Q: The target is an XRE family transcriptional regulator: MLYANCAAILSETAVELSVQMLQEMEDRREAVAARLVRIREIHGLDKKTFAERAGMTPQTYGAFENATRDLSLEAAKKLRKTYGVTLEFMYFGKIEDLPHRIATQL
The starting antibody Fv, numbered sequentially along each chain, is: VH: EVTLKESGPALVKPTQTLTLTCTFSGFSLSDYGMAVGWIRQPPGKALEWLANILDTGIKVYNPSLKNRLTISKDTSKNQVVLTMTNMDPVDTATYYCARIVTDVMTVWGQGTMVTVSS VL: DIQMTQSPSSLSASVGDRVTITCLASEDIYDNLAWYQQKPGKAPKLLIYAANRLESGVPSRFSGSGSGTDYTLTISSLQPEDFATYYCQQSLSKPWTFGGGTKVEIK

Predicted complex (target, then binder):
């Protein structure tokens, strides 16, 4: 499972490699899910609150975070509007255009 | 190998403040996506989640205990400290710290028994 | 707060038996459920996360299933070392809450 794979990698790698891995994990469903988890952790929110503030049900959002569905553009736009995260980060791991407050907490 | 160990007093009097320290190895709270949390278990009763502190420094508390809890970390010492004010005999429990990854307690310490009595 | 109700509170079974423990959430938790094993005097140990994912190093006789509000831990062939109390825990909404536990005793 994605979070277990991410946990194993983190236990064996340095902090710099963790940020590098987020940037290089591609746009696969699992990579998008890992980046969504990090965004939620940065905000200190549980899954229910994170989803509902962005105008999604916990079921809809959970599917993205658990990598059982691809992140839809509609959902990505809601997350961008609510949390200020960029589409390029969510889909492709590009950090260049992230708000400074978010980028420094990755 | 990830390990965590709780330390603190075994006996606390009512109204006193409890201070517990979690010392861990095999990971750092500067490591991406890591958190440490505290859970307690009264004798013969269910587990109760108390608080987390994340690698980002974000702190999250159980709302029923928020006014009594403070969590902090010292990343250089691989330590997390929990304080709980105004202790009462109902707070008698085994206190555990745990490594948390993506909302799951992946590794637990052995726990420390804290008795609150006169 | 999401209440987690486990049943049964205790059971006795023989080595080799199939054991089923249930966990009922007071609202849909969307597979945000973990199972822990706790032996007397020891810390809990993670068995299953995300309702049905087996933690590394956990024997394959343990499995998790269910969805919505109803979740199940199954031990396909009970072993002597499985004598323990089992807890479910939801991770959807804070405060994270645990079930009351199911004590499994071996005859």
């Amino acid at each position: 499972m994605l979070y277990a794979n991410c946990a194993a990698i983190l236990s064996e790698t340095a902090v710099e490699l963790s940020v590098q891995m987020l940037q290089e994990m591609e746009d696969r469903r699992e990579a998008v899910a890992a980046r969504l988890v990090r965004i939620r952790e940065i905000h200190g929110l549980d899954k229910k609150t994170f989803a509902e503030r962005a105008g999604m049900t916990p079921q809809t959002y959970g599917a993205f975070e658990n990598a059982t569905r691809d992140l839809s553009l509609e959902a990505a736009k809601k997350l961008r509007k609510t949390y200020g995260v960029t589409l390029e980060f969510m889909y492709f791991g590009k950090i260049e255009d992230l708000p400074h407050r978010i980028a420094t907490q990755l | 190998e990830v390990t965590l160990k709780e330390s603190g007093p075994a006996l606390v009097k009512p109204t006193q403040t409890l201070t517990l320290t979690c010392t861990f190895s095999g990971f750092s709270l500067s490591d991406y996506g890591m958190a440490v949390g505290w859970i307690r278990q009264p004798p013969g009763k269910a587990l109760e989640w108390l608080a987390n502190i994340l690698d980002t420094g974000i702190k999250v508390y159980n709302p029923s205990l928020k006014n009594r809890l403070t969590i902090s970390k010292d990343t250089s010492k691989n330590q997390v400290v929990l304080t709980m004010t105004n202790m009462d005999p109902v707070d008698t429990a085994t206190y555990y710290c745990a490594r948390i990854v993506t909302d799951v307690m992946t590794v637990w310490g052995q726990g420390t028994m804290v008795t609150v009595s006169s | 707060d999401i209440q987690m109700t486990q049943s049964p509170s205790s059971l006795s079974a023989s080595v080799g038996d199939r054991v089923t423990i249930t966990c009922l959430a007071s609202e849909d938790i969307y597979d945000n459920l973990a199972w822990y094993q706790q032996k007397p005097g020891k810390a809990p140990k993670l068995l299953i996360y995300a309702a049905n994912r087996l933690e590394s190093g956990v024997p394959s006789r343990f499995s998790g299933s269910g969805s919505g509000t109803d979740y199940t831990l199954t031990i396909s062939s009970l072993q002597p070392e499985d004598f323990a109390t089992y807890y479910c825990q939801q991770s959807l909404s804070k405060p994270w809450t645990f079930g009351g536990g199911t004590k499994v005793e071996i005859k």

A: Every structure and effect described here is computed by a prediction model, not measured.

Q: Trial 1 combines heavy T102G and light Y30F. Heavy Thr102 rests against target Tyr3, and light Tyr30 against target Pro58 and Gln59. Is the variant a stronger binder?

A: No, it is predicted to be weaker, and no reliable pose emerges. Glycine removes a side chain and may loosen the loop, while phenylalanine drops a hydroxyl. Either could be responsible.

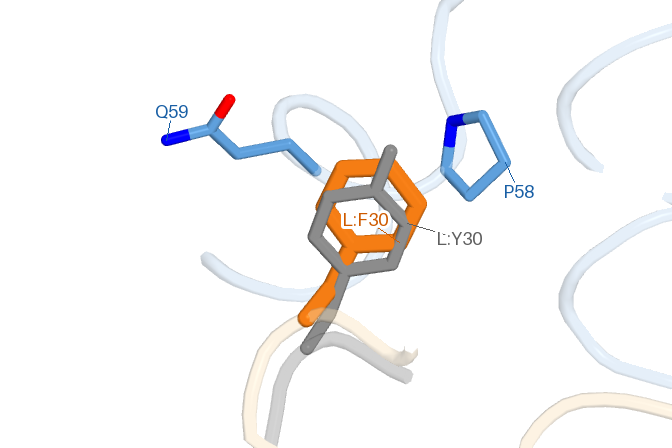
Light Y30F near target Pro58 and Gln59, with the old side chain gray, the new one orange and target residues blue. The close-ups each come from a single predicted structure, whose polar contacts are dashed; some don't hold up in repeat predictions, and the text doesn't count them.

Q: Trial 2 makes light R53P in CDR-L2, where the arginine has no stable target contact. Does it bind more tightly than the starting design?

A: No; predicted binding is weaker, and the pose is uncertain. Proline restricts the backbone, so it may distort the loop.

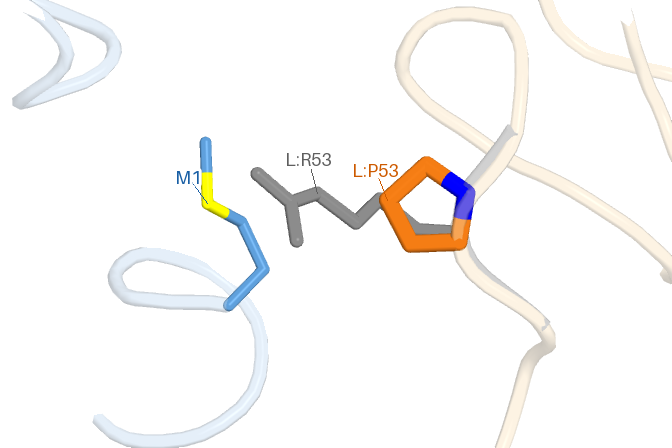
Light R53P laid onto the earlier design's pose, near target Met1.

Q: Trial 3 pairs light Y49I and L92Q. Framework Tyr49 contacts target Met1, while Leu92 lies against target Lys48 and forms backbone hydrogen bonds with it and Lys47. Is the binder less effective?

A: Yes, less effective in the prediction, so the starting design stays. With no dependable pose, contacts cannot show which change hurts.

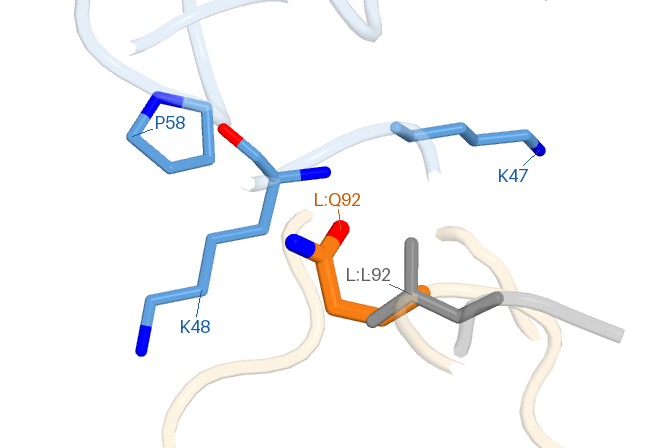
Light L92Q beside target Lys47, Lys48 and Pro58.

Q: Trial 4 brings heavy V101I and light N32D. Val101 in CDR-H3 grazes target Tyr3, and Asn32 in CDR-L1 touches and hydrogen-bonds to target Lys47. How does it fare?

A: It is predicted to fare better and becomes the best design so far. The pose shifts, heavy Ile101 reaches target Leu10, and light Asp32 forms a salt bridge with target Lys47. Added hydrophobic contact and charge pairing could both contribute.

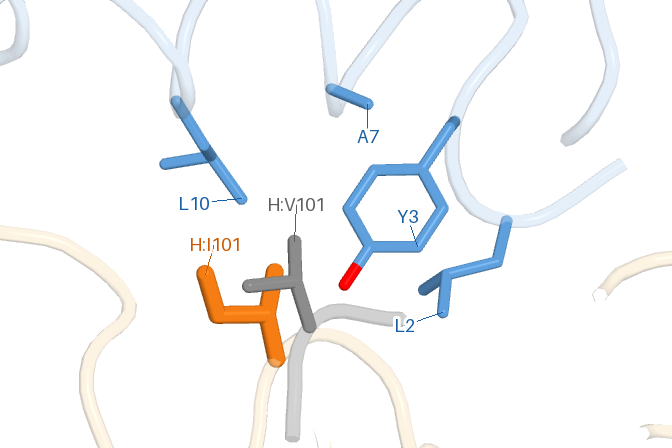
Heavy V101I among target Leu2, Tyr3, Ala7 and Leu10.

Q: Trial 5 is light K94H in CDR-L3, where the lysine sits against target Asp46 and makes a backbone hydrogen bond to it. Is this a stronger binder?

A: Yes, it is predicted to be far stronger, and the change is kept. Histidine preserves both contacts. Elsewhere, heavy Val60, heavy Thr102 and light Tyr49 gain contacts with target Gly44, Tyr3 and Ala4, respectively. Local contacts don't explain the gain; perhaps histidine lets the whole Fv settle better.

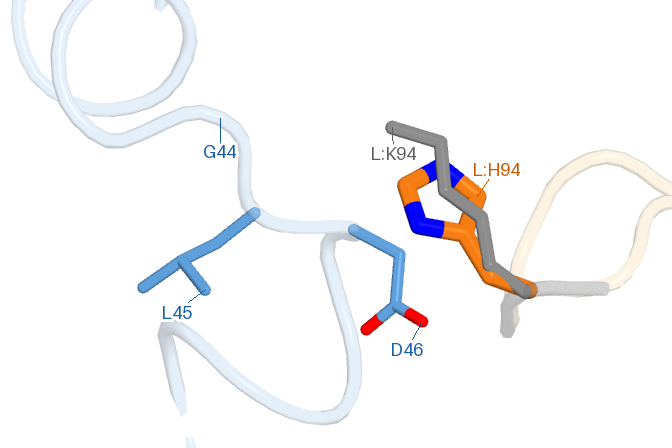
Light K94H beside target Gly44, Leu45 and Asp46.

Q: Trial 6 makes heavy Y32F in CDR-H1. The tyrosine nestles against target Leu17, Leu22 and Arg38. Does it bind more tightly than the best design so far?

A: No, predicted binding is essentially unchanged, so tyrosine stays. Phenylalanine holds those contacts and adds target Ser18, suggesting that the ring matters more than the hydroxyl.

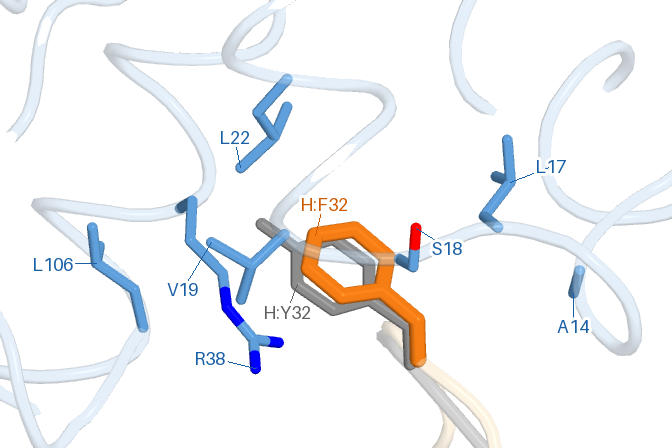
Heavy Y32F with target residues including Leu17, Ser18, Leu22 and Arg38.

Q: Trial 7 is heavy D31H, at an aspartate that only brushes target Glu16. Does that make the binder less effective?

A: No; it is modelled as equally effective and is not adopted. Histidine skims target Val15, so this position seems peripheral. Heavy Thr102 and light Tyr49 lose their contacts with target Tyr3 and Ala4 at no apparent cost.

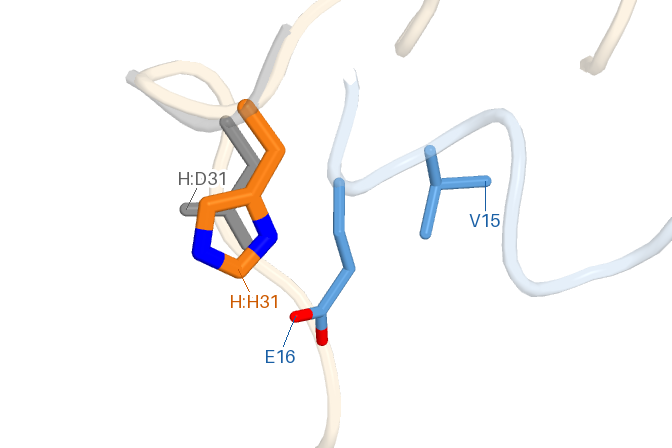
Heavy D31H near target Val15 and Glu16.

Q: Trial 8 makes heavy D55N in CDR-H2, where the aspartate forms a salt bridge with target Arg38. How does it compare?

A: It fares worse in the prediction. Asparagine offers Arg38 only a neutral hydrogen bond, and heavy Thr102 leaves target Tyr3. Since the two side chains are similar in size, the missing charge is the likely cause.

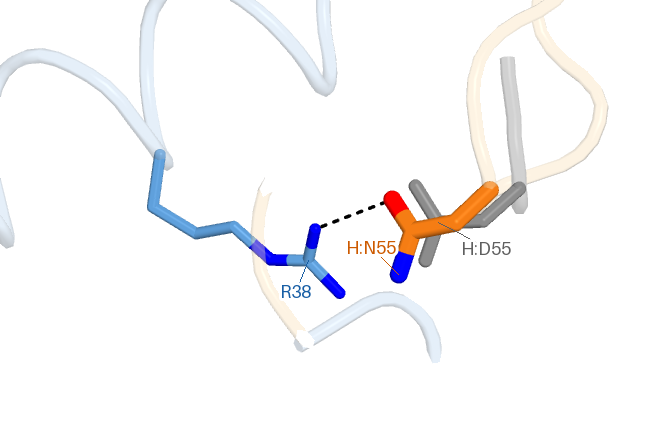
Heavy D55N facing target Arg38.

Q: Trial 9 is heavy T56D. The threonine lightly touches target Arg38, Ile42 and Gln105. Is the variant stronger?

A: No, it is predicted to be far weaker, with no trustworthy pose to explain why. Possibly another negative charge is unwelcome near heavy Asp55 and target Glu41.

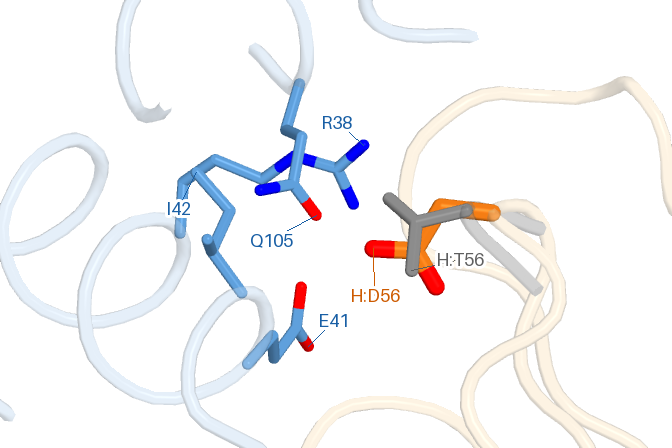
Heavy T56D near target Arg38, Glu41, Ile42 and Gln105.

Q: Trial 10 joins heavy V104I and light Y30N. Val104 contacts target Tyr3, and Tyr30 lies on target Pro58 and Gln59. Does it bind more tightly?

A: Yes, predicted binding is tighter, and both changes carry forward. Heavy Ile104 stays on Tyr3, while light Asn30 keeps only Gln59. Heavy Thr102 and light Tyr49 lose their contacts with target Tyr3 and Ala4. Isoleucine may fill its space better, but the contacts don't explain the gain, and neither change is isolated.

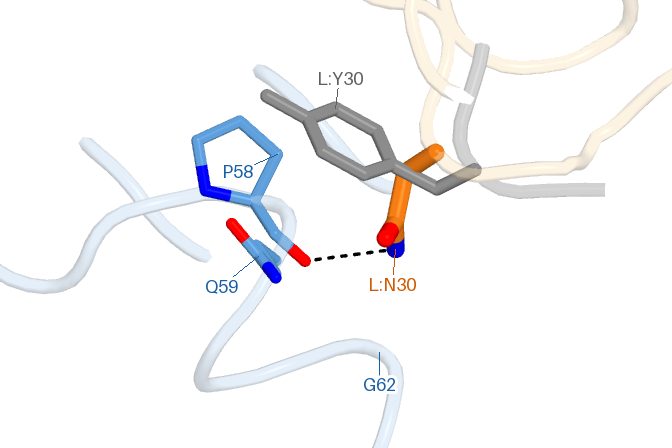
Light Y30N beside target Pro58, Gln59 and Gly62.

Q: Trial 11 combines light E55Q and H94Y. Glu55 grazes target Tyr3, and His94 has its contact and backbone hydrogen bond with target Asp46. Is the binder less effective?

A: No; it is predicted to be equally effective, and neither change is kept. Light Gln55 has no lasting contact, while light Tyr94 retains the Asp46 interactions and adds target Leu45.

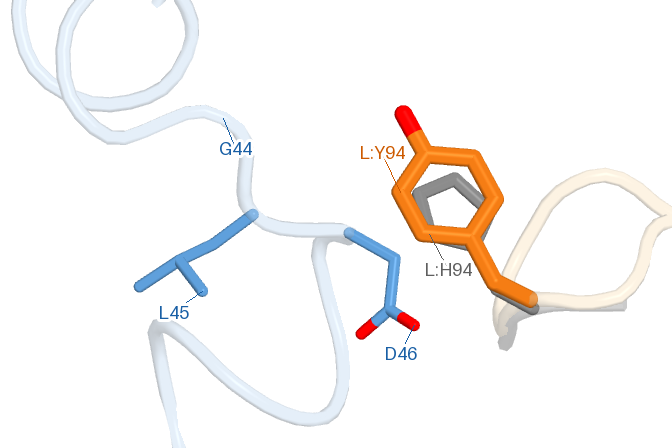
Light H94Y with target Gly44, Leu45 and Asp46.

Q: Trial 12 takes light H94Y alone, again replacing the histidine on target Asp46. How does that fare?

A: About equally, by prediction, so histidine remains. Tyrosine makes the same contacts as in the paired trial. Either ring seems to suit this site, and light E55Q was probably neutral too.

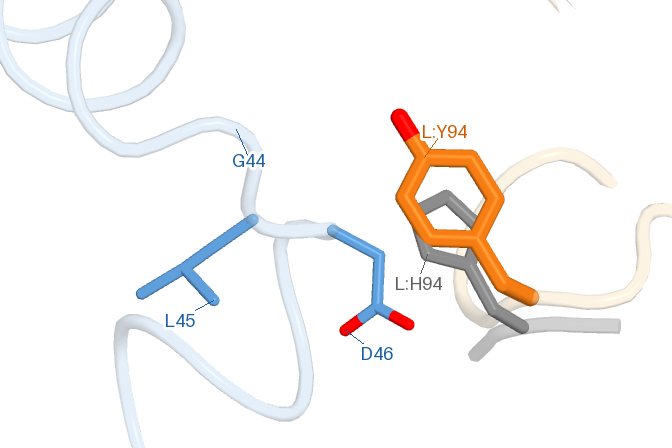
Light H94Y as a single change, beside target Gly44, Leu45 and Asp46.

Q: Trial 13 pairs heavy D103G with light N30F. Asp103 forms a salt bridge with target Arg40, though it lies near the like-charged target Glu65. Asn30 contacts target Gln59. Is this a stronger binder?

A: No, it is computed to be far weaker. Heavy Gly103 makes no stable contact, while light Phe30 covers target Pro58 and Gln59. The lost salt bridge and a looser CDR-H3 are plausible causes, but phenylalanine also appeared in the weaker variant of trial 1 and may share the blame.

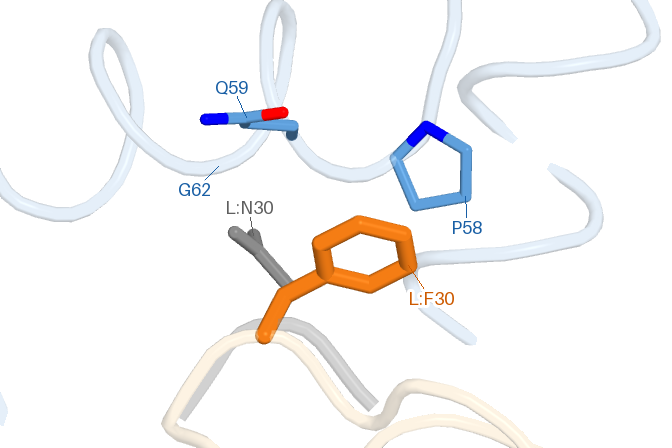
Light N30F near target Pro58, Gln59 and Gly62.

Q: Trial 14 makes heavy I104F and light D32E. Ile104 leans on target Tyr3, and Asp32 pairs with target Lys47. Is binding tighter than in the best design so far?

A: No; modelled binding is weaker. Light Glu32 preserves the salt bridge, but heavy Phe104 loses Tyr3. The ring may fit poorly, although the longer acid could also carry a cost.

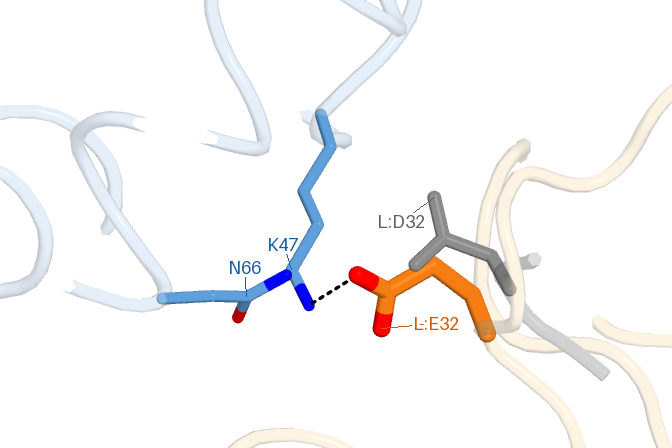
Light D32E with target Lys47 and Asn66.

Q: Trial 15 introduces light R53V and E55V, at residues that just brush target Met1 and Tyr3, respectively. Do they render the binder less effective?

A: No; it is expected to be equally effective, and both are set aside. Light Val53 has no stable contact, and light Val55 grazes target Leu10. Heavy Met34 and Thr102 pick up target Ala14 and Val37. The two CDR-L2 charges appear dispensable.

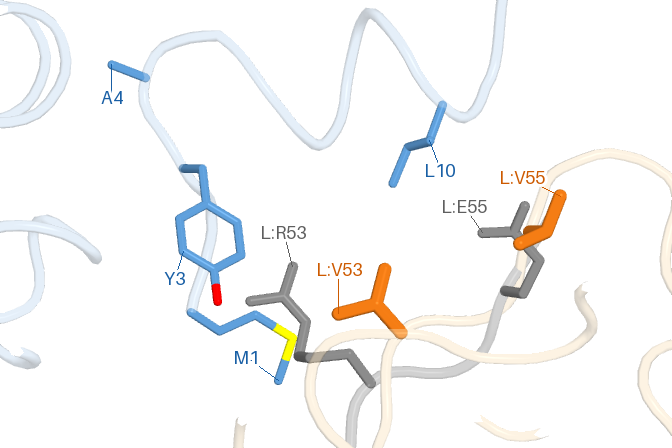
Light E55V and R53V near target Met1, Tyr3, Ala4 and Leu10.

Q: Trial 16 combines heavy I104L and light S93V. Ile104 touches target Tyr3, and Ser93 touches target Lys48. How does the variant fare?

A: It is predicted to fare worse. Both contacts persist, and light Tyr49 gains target Ala4, so contacts don't account for the drop. Leucine's different branching or valine's nonpolar bulk might fit less well.

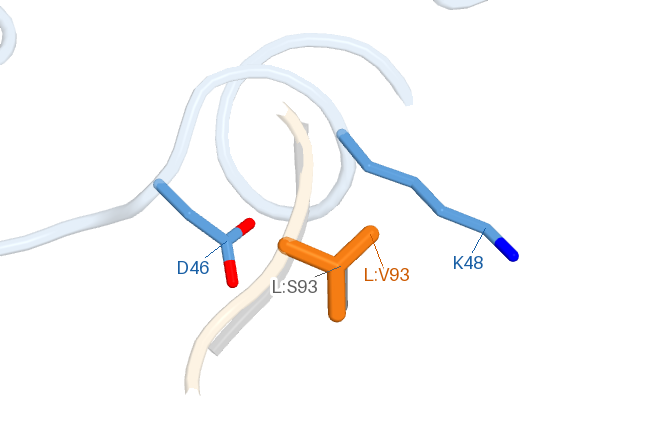
Light S93V beside target Asp46 and Lys48.

Q: Trial 17 makes heavy I58V and T106D. Ile58 meets target Ile42, and Thr106 meets target Tyr3. Is it a stronger binder?

A: No, it is predicted to bind about as well and is not kept. Both contacts remain, and heavy Asp106 adds a hydrogen bond to Tyr3. That bond may only repay the cost of taking a charge partly out of water.

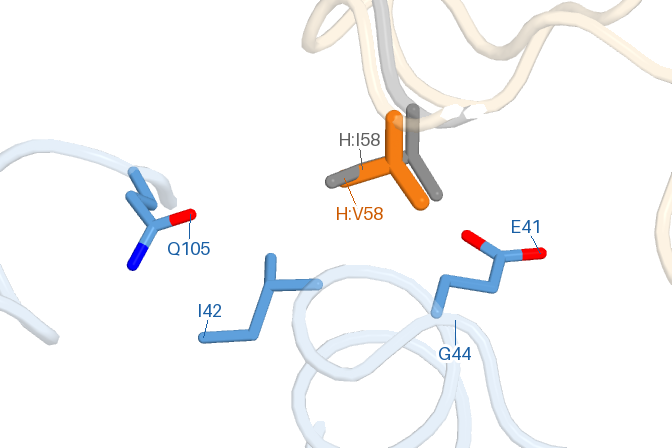
Heavy I58V near target Glu41, Ile42, Gly44 and Gln105.

Q: Trial 18 is heavy T56H, replacing the threonine that skims target Arg38, Ile42 and Gln105. Does it bind more tightly?

A: No, predicted binding is essentially unchanged, and threonine stays. Histidine rests against Arg38. Since a larger residue is tolerated, aspartate's trouble here probably comes from charge rather than size.

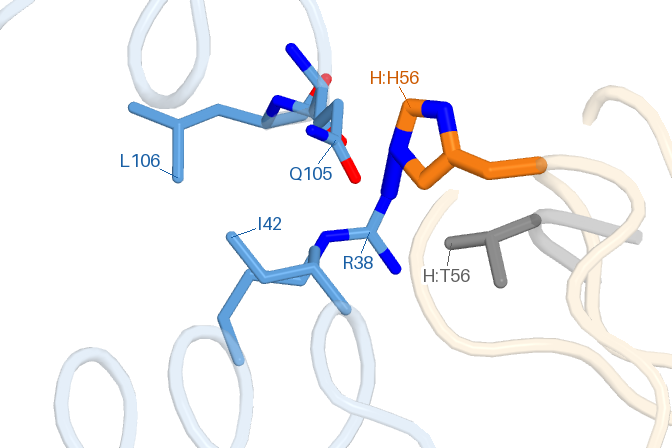
Heavy T56H among target Arg38, Ile42, Gln105 and Leu106.

Q: Which design is best overall?

A: The one carrying heavy V101I and V104I with light Y30N, N32D and K94H. It is predicted to bind far better than the start, with a confidently modelled interface: VH: EVTLKESGPALVKPTQTLTLTCTFSGFSLSDYGMAVGWIRQPPGKALEWLANILDTGIKVYNPSLKNRLTISKDTSKNQVVLTMTNMDPVDTATYYCARIITDIMTVWGQGTMVTVSS VL: DIQMTQSPSSLSASVGDRVTITCLASEDINDDLAWYQQKPGKAPKLLIYAANRLESGVPSRFSGSGSGTDYTLTISSLQPEDFATYYCQQSLSHPWTFGGGTKVEIK

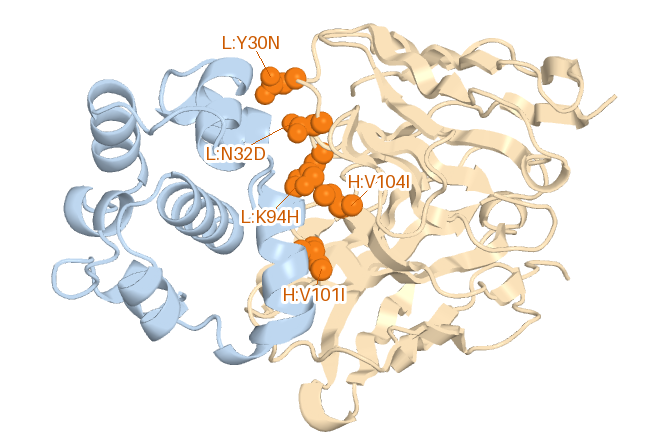
The whole final complex, with the target pale blue, the binder pale orange and side chains that differ from the start as orange spheres.

Q: What does this target want from a binder?

A: The predictions favor acids facing its basic residues: heavy Asp55 at target Arg38, heavy Asp103 at Arg40, light Asp32 at Lys47 and light Glu27 at Lys48. Only Asp55 is tested alone, and Glu27 is never varied.

They also favor aliphatic side chains around target Tyr3 and Leu10, with isoleucine at heavy 101 and 104, though each arrives with another change. An aromatic ring at heavy 32 suits target Leu17 and Leu22, while heavy Leu54 and Ile58 cover target Glu41 and Ile42. In the light chain, Asn30 meets target Gln59, the Leu92 backbone bonds to target Lys47 and Lys48, and histidine or tyrosine at 94 is preferred to lysine beside target Asp46.

They disfavor neutralizing heavy Asp55, an aspartate at heavy 56 and a proline at light 53. Paired changes cast less certain doubt on glycine at heavy 102 or 103, leucine or phenylalanine at heavy 104, and phenylalanine at light 30. Extra contacts alone often bring no predicted gain.